# Designing a minibinder against a bacterial 4Fe-4S ferredoxin-type domain-containing protein

Target sequence: MDDIYKQLAKHLDDLPGGFPSTESGVELRILRRLFTLEEAALALSLTLLPEEPAHVARRIHLPEEETARRLEEMAKKGLIYRIQPKDSAPRYLAWQFAIGIWEFHVNSLDRGLVEDMAEYIPLLLNIETWKKAPQLRTIPVSQSIPVEHKVMSYESAESLVRSHRRILVAPCICRREKRLAGEGCDRPEESCLVFGQGTDYYLRNGLGRLIDQEEALNILKEADRAGLVLSPSNSQVVSNICCCCGCCCGVLRTMKTHPEPAKIISSPFRVSVQDDLCDGCGICLDRCQMEALSMIDGLVAADLSRCIGCGLCVSTCPTKALSLERKPSSEQPDVPETMMKSYLKLARARGKLKPTRLLRMWMRSRL

Starting binder sequence: MSKEEAKELKKEVEEFMKAKGMDPEVVRIVKELLEKAADTDDSDDIIMQVLFILIENSGDFGDDFDFFDDDDD

The two are predicted to dock like this:
């Protein structure tokens, strides 16, 4: 019985996102909070490849109708993922723990889960793996984008929003978690923008609400005002945009512990300071989420090894002493075209990409 | 990959394509790719290419990478 949670932990760890074991067993406590024994057993029968209930039922030798009901119940709970094709049955797949199952529980947090996740999050994120295959990137807030500079469409939050007809907003799990722990900030929670296939999953699971492009742009404008870093998924065709603060975001908090977060976080820009324009007001110090700015002799100084190019300090600089500049071509990030390609890079970086195994699993799922 | 692994994988893929009644041109392309994979120690990209070709040509199940309509085009 308890061995099923150890099997599930290994199953999740074999996915691109990982699920490392711990000496304390906190990761197993988390799984016991989230999954019943029956749910854990069914989750073990799934792979990353989307499958109709009929195919799953045949593989596990259960009635199709019961299998479909159980799969949908688990998907609604945030334990597995669902993809809904336009003209066919829903398809279900195993999903990574983070970014994934954890975030799908944004509306069902309690003190016990929050306490266990506070212990686990620092162990879950691996900086060396993130450096090789980041799952989020940083783009500048719109008011900080240089007018004369060429920006790719996927580097512009406005372009990303305007390229999608269906947009959903959800609460930020990181800020909600921190507030439940008594450690949060007062920045907006309703700030996670979801695009594409994820909108259907989030909507059906009651995780967020559909919005139009105008409201999405207003949310991003309020994110700038509130001092939130824009962190889209690390893909040119985005699945989401997180709006992150340095005090609550697990990624930003972890990266701040590193001496040179600029080498880890994917960003095409960095801050530039024009000393003769700075009046020493210090507004930018409170805007920066990465501790990249300080005052030296009454003027702002930037530590480019810490700057992640978010533009928050630029958008509120009253004298325009701060601006964004594009990093040299040798330092420009390689942004994968799709999120699937980004997940494959992560699996490869973790030594989990096994193409022959994936091919065999897929073929089996289609017979 | 080893010659034994390549031989077995090739058999499995050919049986799959036959079971799905795949287009003879797709069958030809996939067989050529599997022959290339058998001749190299760095076959991972080729095997991924085979997988993507099979996904794209798998019939009414749709493409695993394109499950929504074209409303974003």
């Amino acid at each position: 019985m308890d061995d099923i949670y150890k099997q599930l932990a290994k199953h999740l760890d074999d996915l691109p996102g990982g699920f490392p074991s711990t000496e304390s067993g906190v990761e197993l406590r988390i799984l016991r909070r989230l999954f019943t024994l029956e749910e854990a057993a069914l989750a073990l029968s799934l792979t990353l490849l989307p499958e109709e209930p009929a195919h799953v039922a045949r593989r596990i030798h259960l009635p199709e109708e019961e299998t479909a009901r159980r799969l949908e119940e688990m998907a609604k709970k945030g334990l597995i993922y669902r993809i809904q094709p336009k003209d066919s049955a829903p398809r279900y797949l195993a999903w990574q723990f983070a970014i994934g199952i954890w975030e799908f529980h944004v509306n069902s947090l309690d003190r016990g889960l929050v306490e266990d996740m506070a212990e686990y999050i620092p162990l879950l994120l691996n900086i060396e793996t993130w450096k090789k295959a980041p799952q989020l990137r940083t783009i500048p807030v719109s008011q900080s984008i240089p007018v004369e500079h060429k920006v790719m469409s996927y580097e512009s939050a406005e372009s990303l929003v305007r390229s999608h007809r269906r947009i959903l907003v959800a609460p930020c799990i990181c800020r909600r978690e921190k507030r439940l722990a008594g450690e949060g900030c007062d920045r907006p929670e309703e700030s996670c923008l979801v695009f594409g296939q994820g909108t259907d999953y989030y909507l059906r699971n009651g995780l967020g609400r559909l919005i139009d492009q105008e409201e999405a742009l207003n949310i991003l404008k309020e994110a700038d005002r509130a001092g939130l870093v824009l962190s889209p998924s690390n893909s040119q065709v985005v699945s989401n945009i997180c709006c992150c603060c340095g005090c609550c975001c697990g990624v930003l908090r972890t990266m701040k512990t590193h001496p040179e977060p600029a080498k880890i976080i994917s960003s095409p820009f960095r801050v530039s300071v024009q000393d003769d324009l700075c009046d020493g007001c210090g507004i930018c110090l409170d805007r920066c989420q990465m501790e990249a700015l300080s005052m030296i002799d009454g003027l702002v100084a930037a530590d480019l090894s810490r700057c992640i190019g978010c533009g928050l300090c630029v958008s509120t600089c009253p004298t325009k002493a701060l601006s964004l500049e594009r990093k040299p071509s040798s330092e420009q990030p390689d942004v994968p075209e799709t999120m699937m390609k980004s997940y494959l890079k992560l699996a490869r970086a973790r030594g989990k990409l096994k193409p022959t195994r994936l091919l065999r699993m897929w073929m089996r799922s289609r017979l | 990959m080893s010659k034994e692994e390549a031989k077995e994988l090739k058999k499995e893929v050919e049986e799959f394509m036959k079971a799905k009644g795949m287009d003879p041109e797709v069958v030809r392309i996939v067989k050529e790719l599997l022959e290339k994979a058998a001749d190299t120690d760095d076959s991972d990209d080729i095997i991924m290419q085979v997988l993507f070709i099979l996904i794209e040509n798998s019939g009414d199940f749709g493409d695993d990478f394109d499950f929504f309509d074209d409303d974003d085009d």

Nothing here was tested at the bench: all structures and effects on binding are computed predictions.

## The binder's helices and trailing loop

Step 1, F16W+L51A in the binder, is predicted to weaken binding. In helix 1, W16 keeps F16's packing against target W362, M363 and L367 and hydrogen-bonds to the M363 backbone, but loses R366. In helix 3, L51 lay against target L358, L359 and W362, whereas A51 only grazes L359. Alanine probably leaves this hydrophobic patch underfilled, though either substitution could be responsible. The starting design stays.

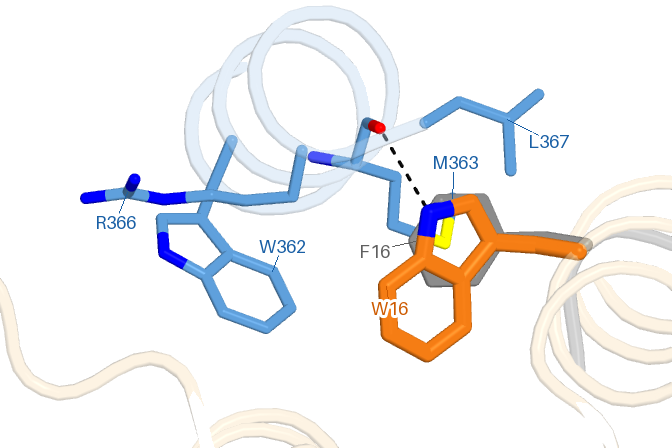
F16W near target W362, M363, R366 and L367, with the old binder overlaid on the new pose; old side chains are gray, new ones orange and target residues blue. Dashes in these pictures mark polar contacts in a single prediction; some don't hold up in repeat predictions, and the text doesn't count them.

With L9G+D64S, step 2 leaves predicted affinity about the same. Glycine gives up helix 1's L9 packing on target L359 and R360, and serine loses loop residue D64's salt bridges to target R91 and R366 and its hydrogen bond to W362. New contacts may compensate, including a salt bridge from binder E12 to target R364. Neither substitution is kept.

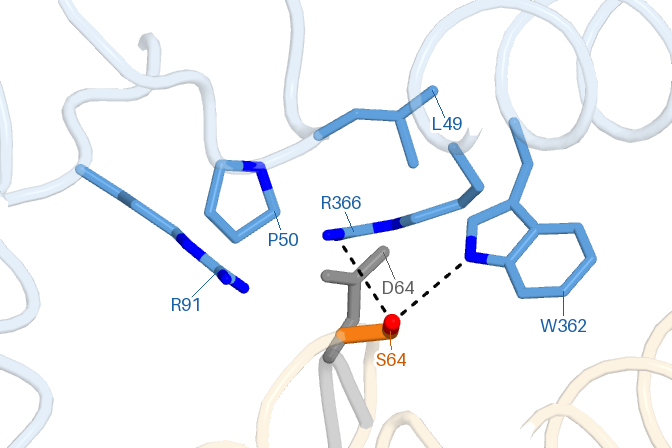
D64S among target L49, P50, R91, W362 and R366.

Step 3 makes I47V+M48V in helix 3, and predicted affinity rises. V47 retains target P355 and L359 but releases T356, while V48 loses methionine's packing on L358 and only brushes P355 and its surroundings. The pose shifts, bringing binder F52 against target M340, K341 and L344. The smaller side chains may let the helix settle into this position. This becomes the best design so far.

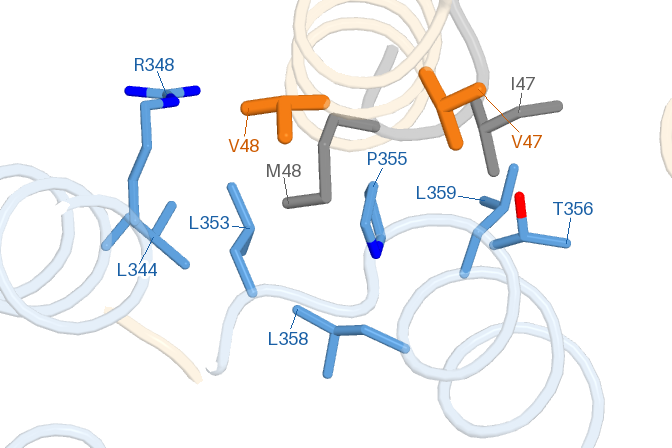
I47V+M48V beside target L344, R348, P355, T356, L358 and L359.

Predicted affinity falls in step 4, F16M+D45N. M16 keeps the ring's hydrophobic partners but misses target R366. In helix 3, D45's salt bridge to target R348 becomes a neutral hydrogen bond. Either the lost ring or the lost charge could explain the decline, and both substitutions are dropped.

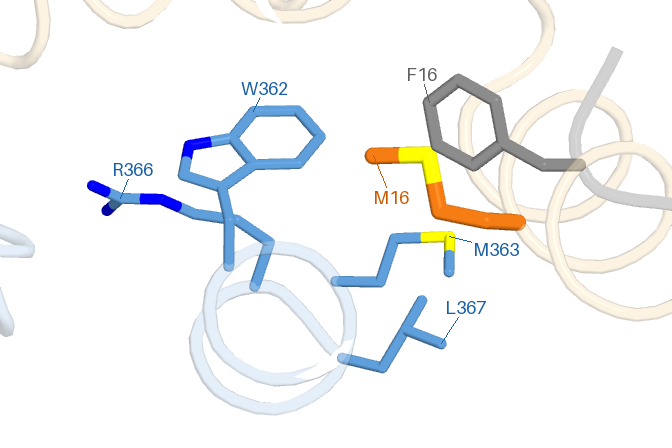
F16M facing target W362, M363, R366 and L367.

Step 5, M22Y+L51F+F61D+F67V, is predicted to improve binding. F51 meets the same target residues as leucine, L358, L359 and W362, perhaps filling the patch more fully. In the binder's loops, Y22 newly grazes target W362, position 61 has no stable contact before or after, and V67 keeps target I83 and W95 while losing P50 and L93. Their separate effects are unknown, and all four carry forward.

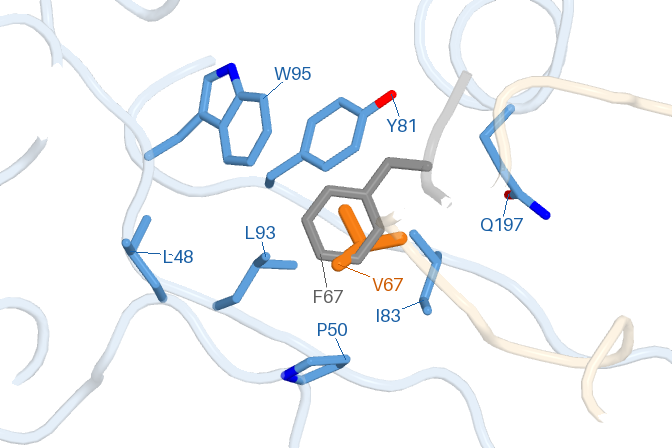
F67V near target P50, I83, L93 and W95.

In step 6, F51Q alone is predicted to impair binding severely. Glutamine holds target L359 but loses L358 and W362, and neighboring binder F52 comes away from target M340 and K341. A polar amide appears to be a poor match for this hydrophobic surface. F51 stays.

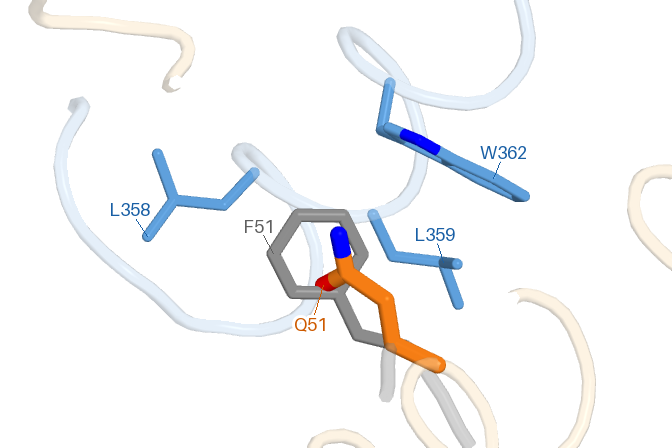
F51Q against target L358, L359 and W362, with the old binder overlaid on the new pose.

Step 7, D66G, is predicted to strengthen binding. This loop position makes only glancing contact with target Q197 in either form, so the contacts do not explain the gain. Glycine might let the acidic loop bend more easily or relieve crowding of its charges. G66 joins the best design so far.

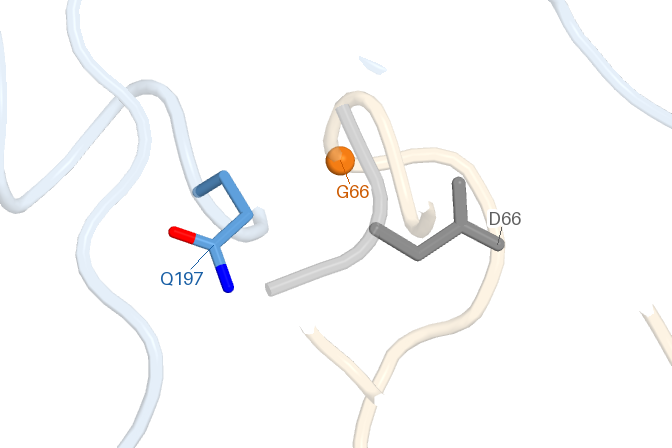
D66G near target Q197, with the old binder overlaid on the new pose.

## Helix contacts around target T356 to L367 and M340

Predicted affinity drops sharply in step 8, F16E+E56W+D61S+G62S. Beforehand, F16 covered target W362, M363, R366 and L367, E56 had no lasting partner, D61 rested on target P85, and G62 skimmed the surface around R91. The variant cannot be placed reliably, so its contacts are unknown. Putting a charge in F16's largely hydrophobic site is one plausible cause. The set is discarded.

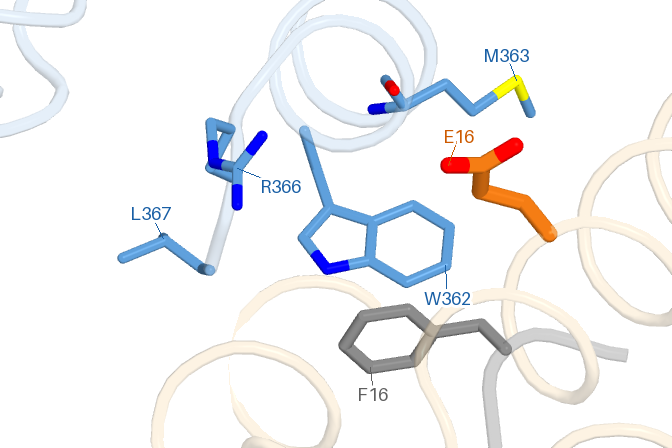
F16E with target W362, M363, R366 and L367.

Step 9, E12L+Y22K, is predicted to weaken binding. In helix 1, L12 packs on target R360, M363 and R364 but cannot form glutamate's salt bridge to R360. K22 loses tyrosine's light touch on target W362, and the salt bridge from binder D60 to target R91 also disappears. The added packing seemingly does not repay these losses, and neither substitution is retained.

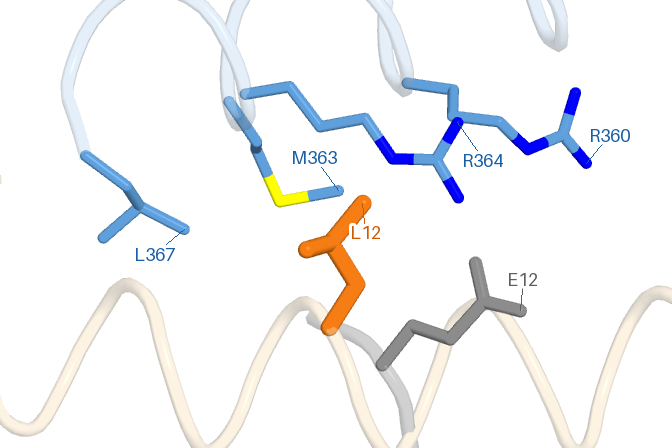
E12L beside target R360, M363, R364 and L367.

For L9Y+E12K, step 10, the predicted loss of affinity is large. Y9 keeps leucine's contacts with target T356 and R360 and adds L359. K12 loses the R360 salt bridge and barely reaches target M363. A positive charge near the target's arginines is a likely liability, although tyrosine's bulk may also matter. The pair is set aside.

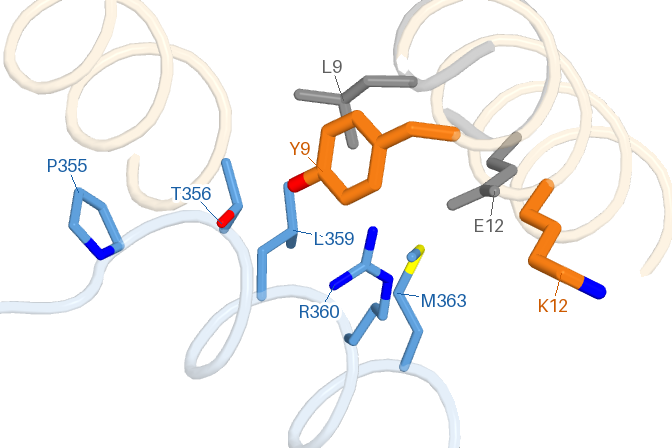
L9Y+E12K opposite target P355, T356, L359, R360 and M363.

Step 11, F52A, is predicted to weaken binding greatly. The helix 3 ring packed on target M340, K341 and L344, while alanine has no stable contact. The pose shifts, breaking the salt bridges from binder D45 to target R348 and from binder D60 to target R91. A substantial side chain here seems to hold the helix in place, and F52 stays.

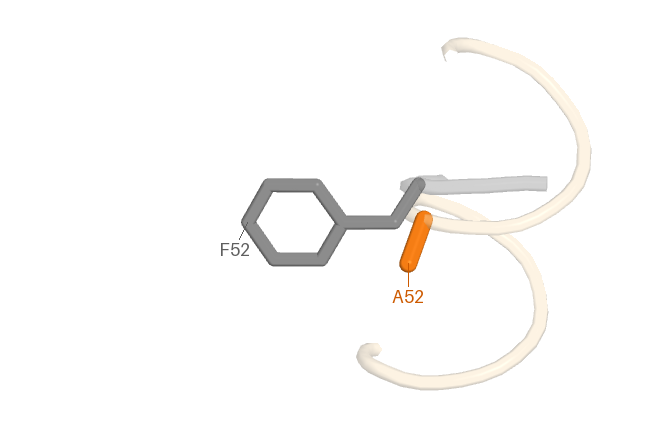
F52A, with the old binder overlaid on the new pose and no target residue near enough to draw.

L9S+D44N lowers predicted affinity in step 12. S9 trades packing on target T356 and R360 for a hydrogen bond to R360, while N44 in helix 3 rests on target P355 as aspartate did. Since position 9 tolerated glycine in step 2, albeit in another background, the lost negative charge at 44 may matter near this basic surface. Both are dropped.

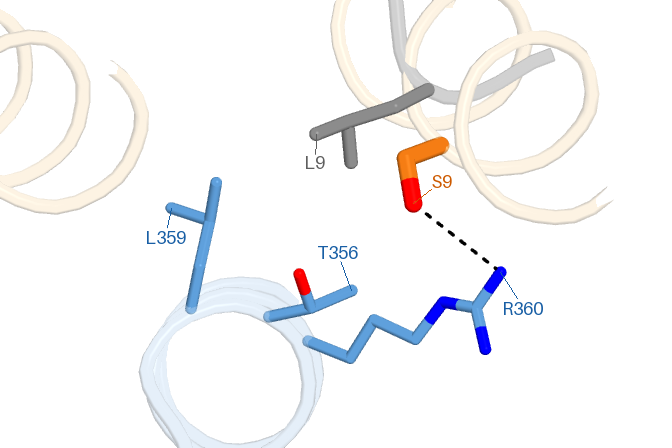
L9S near target T356, L359 and R360.

Step 13, L54P, brings a steep fall in predicted affinity. L54 packed on target W362, and the variant has no dependable pose. Proline lacks the backbone NH needed for helical hydrogen bonding, so it probably distorts helix 3 as well as removing leucine's packing. L54 is retained.

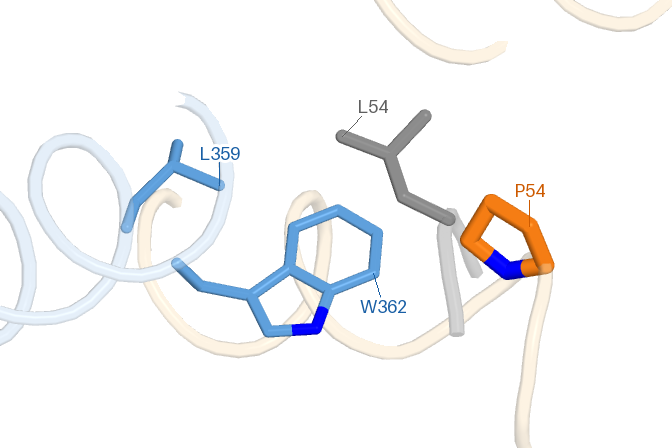
L54P beside target L359 and W362, with the variant overlaid on the earlier design's pose.

## Helix 3 and the acidic loop

Step 14, V47F+D60Q, is predicted to impair binding heavily. F47 leaves valine's place against target P355 and L359 and touches T356 instead, suggesting that the ring is too large. In the loop, Q60 forfeits aspartate's salt bridges to target R91 and R366. Either could be costly, and neither is kept.

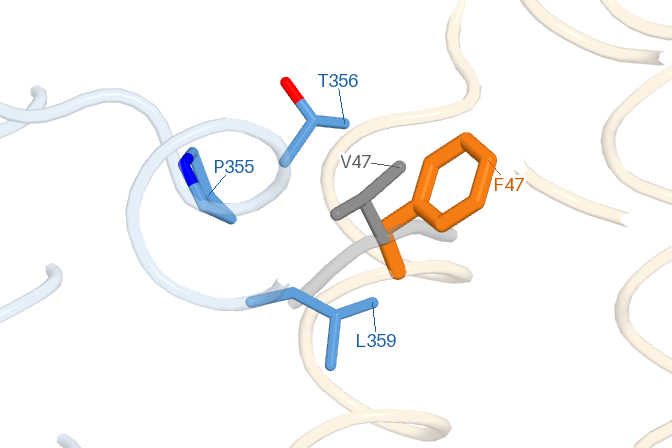
V47F near target P355, T356 and L359.

Predicted binding is essentially unchanged by step 15, K3P+I55V. Position 3, at the start of helix 1, has no regular target contact in either form. V55 packs on target W362 as isoleucine did, so the shorter branched side chain appears sufficient. The best design so far stays as it is.

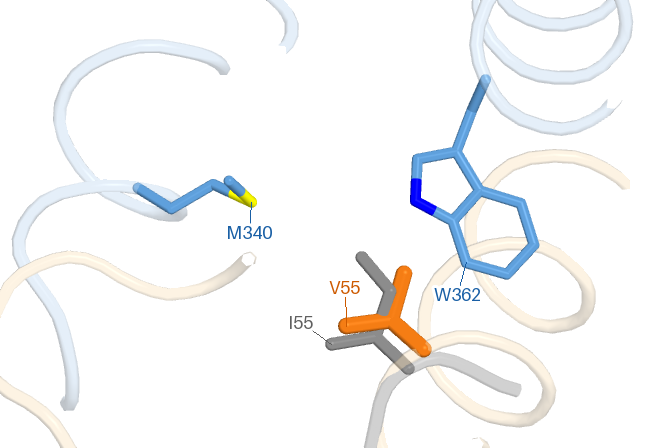
I55V next to target M340 and W362.

Step 16 introduces F52L+D64W, and predicted affinity rises. L52 preserves the ring's contacts with target M340, K341 and L344. D64 had only brushed target Q197, whereas W64 packs on P50, M340 and Y343. The broad indole may anchor the loop on this mostly nonpolar patch, though its effect cannot be separated from that of L52. Both carry forward.

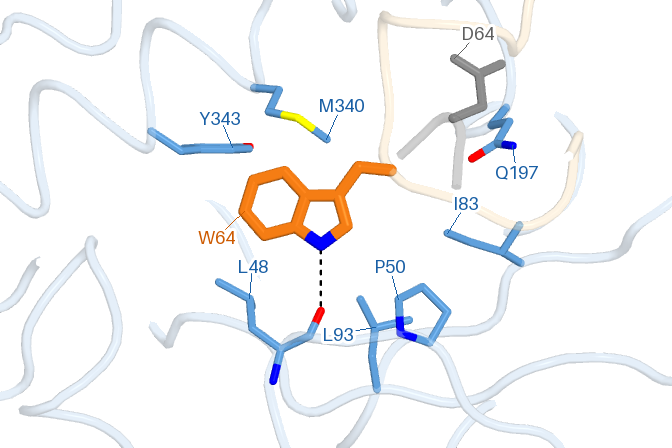
D64W among target P50, I83, L93, M340 and Y343.

Step 17, D63P+D72E, is predicted to weaken binding. D63 made a hydrogen bond to target W362 and a salt bridge to R366, while proline only skims L48, L49, P50 and L93. E72 grazes target K86, where aspartate had no stable partner. Binder D60 also loses target R91, and binder D61 loses P85 and K86, suggesting a rearranged loop. The pair is not adopted.

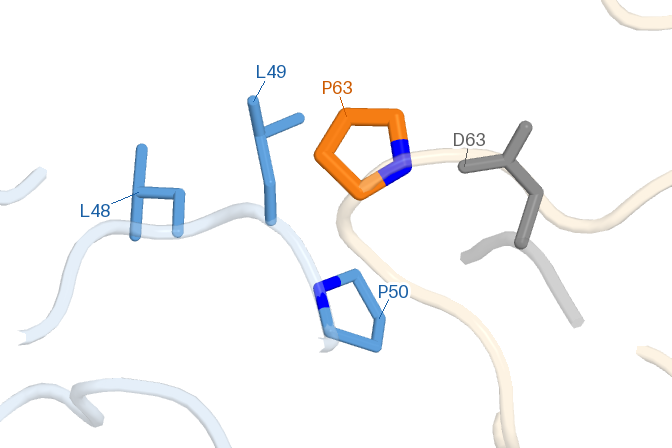
D63P near target L48, L49 and P50, with the old binder overlaid on the new pose.

## What this target wants from a binder

The best design overall comes from step 16 and carries M22Y+I47V+M48V+L51F+F52L+F61D+D64W+D66G+F67V. It is predicted to bind far more strongly than the starting design, with a confidently modelled interface.

Final binder sequence: MSKEEAKELKKEVEEFMKAKGYDPEVVRIVKELLEKAADTDDSDDIVVQVFLILIENSGDDGDWFGVFDDDDD

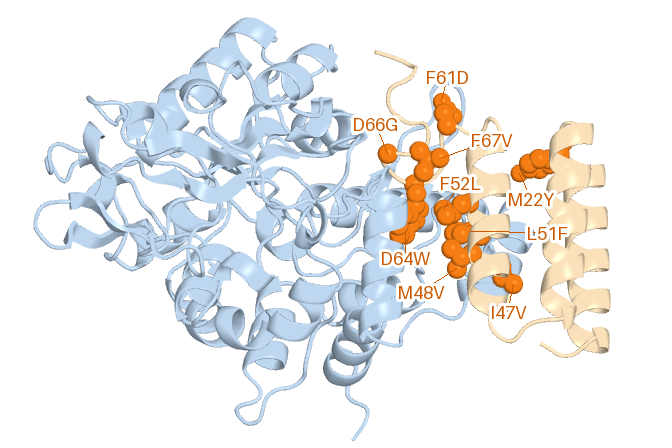
The final complex, with the target pale blue, the binder pale orange and side chains that differ from the start as orange spheres.

The predictions favor a hydrophobic face on binder helix 3: compact valines at 47 and 48 by target P355, phenylalanine at 51 against target L358, L359 and W362, and leucine or phenylalanine at 52 against target M340, K341 and L344. Binder L54 and a branched residue at 55 also cover target W362. On helix 1, they favor keeping F16 beside target W362, M363, R366 and L367, although it was only ever replaced in combination.

Around this core, the favored designs pair acids with the target's arginines: binder E12 with R360, D45 with R348, D60 with R91 and R366, and D63 with R366. The binder's loop does best with glycine at 66 and, alongside L52, tryptophan at 64 against target P50, M340 and Y343.

The clearest things to avoid in the binder, according to the predictions, are a polar residue such as glutamine at 51, alanine at 52 and proline at 54. Combined substitutions also argue, less directly, against a bulky ring at 47, a charge at 16, and neutralizing or reversing those arginine-paired acids.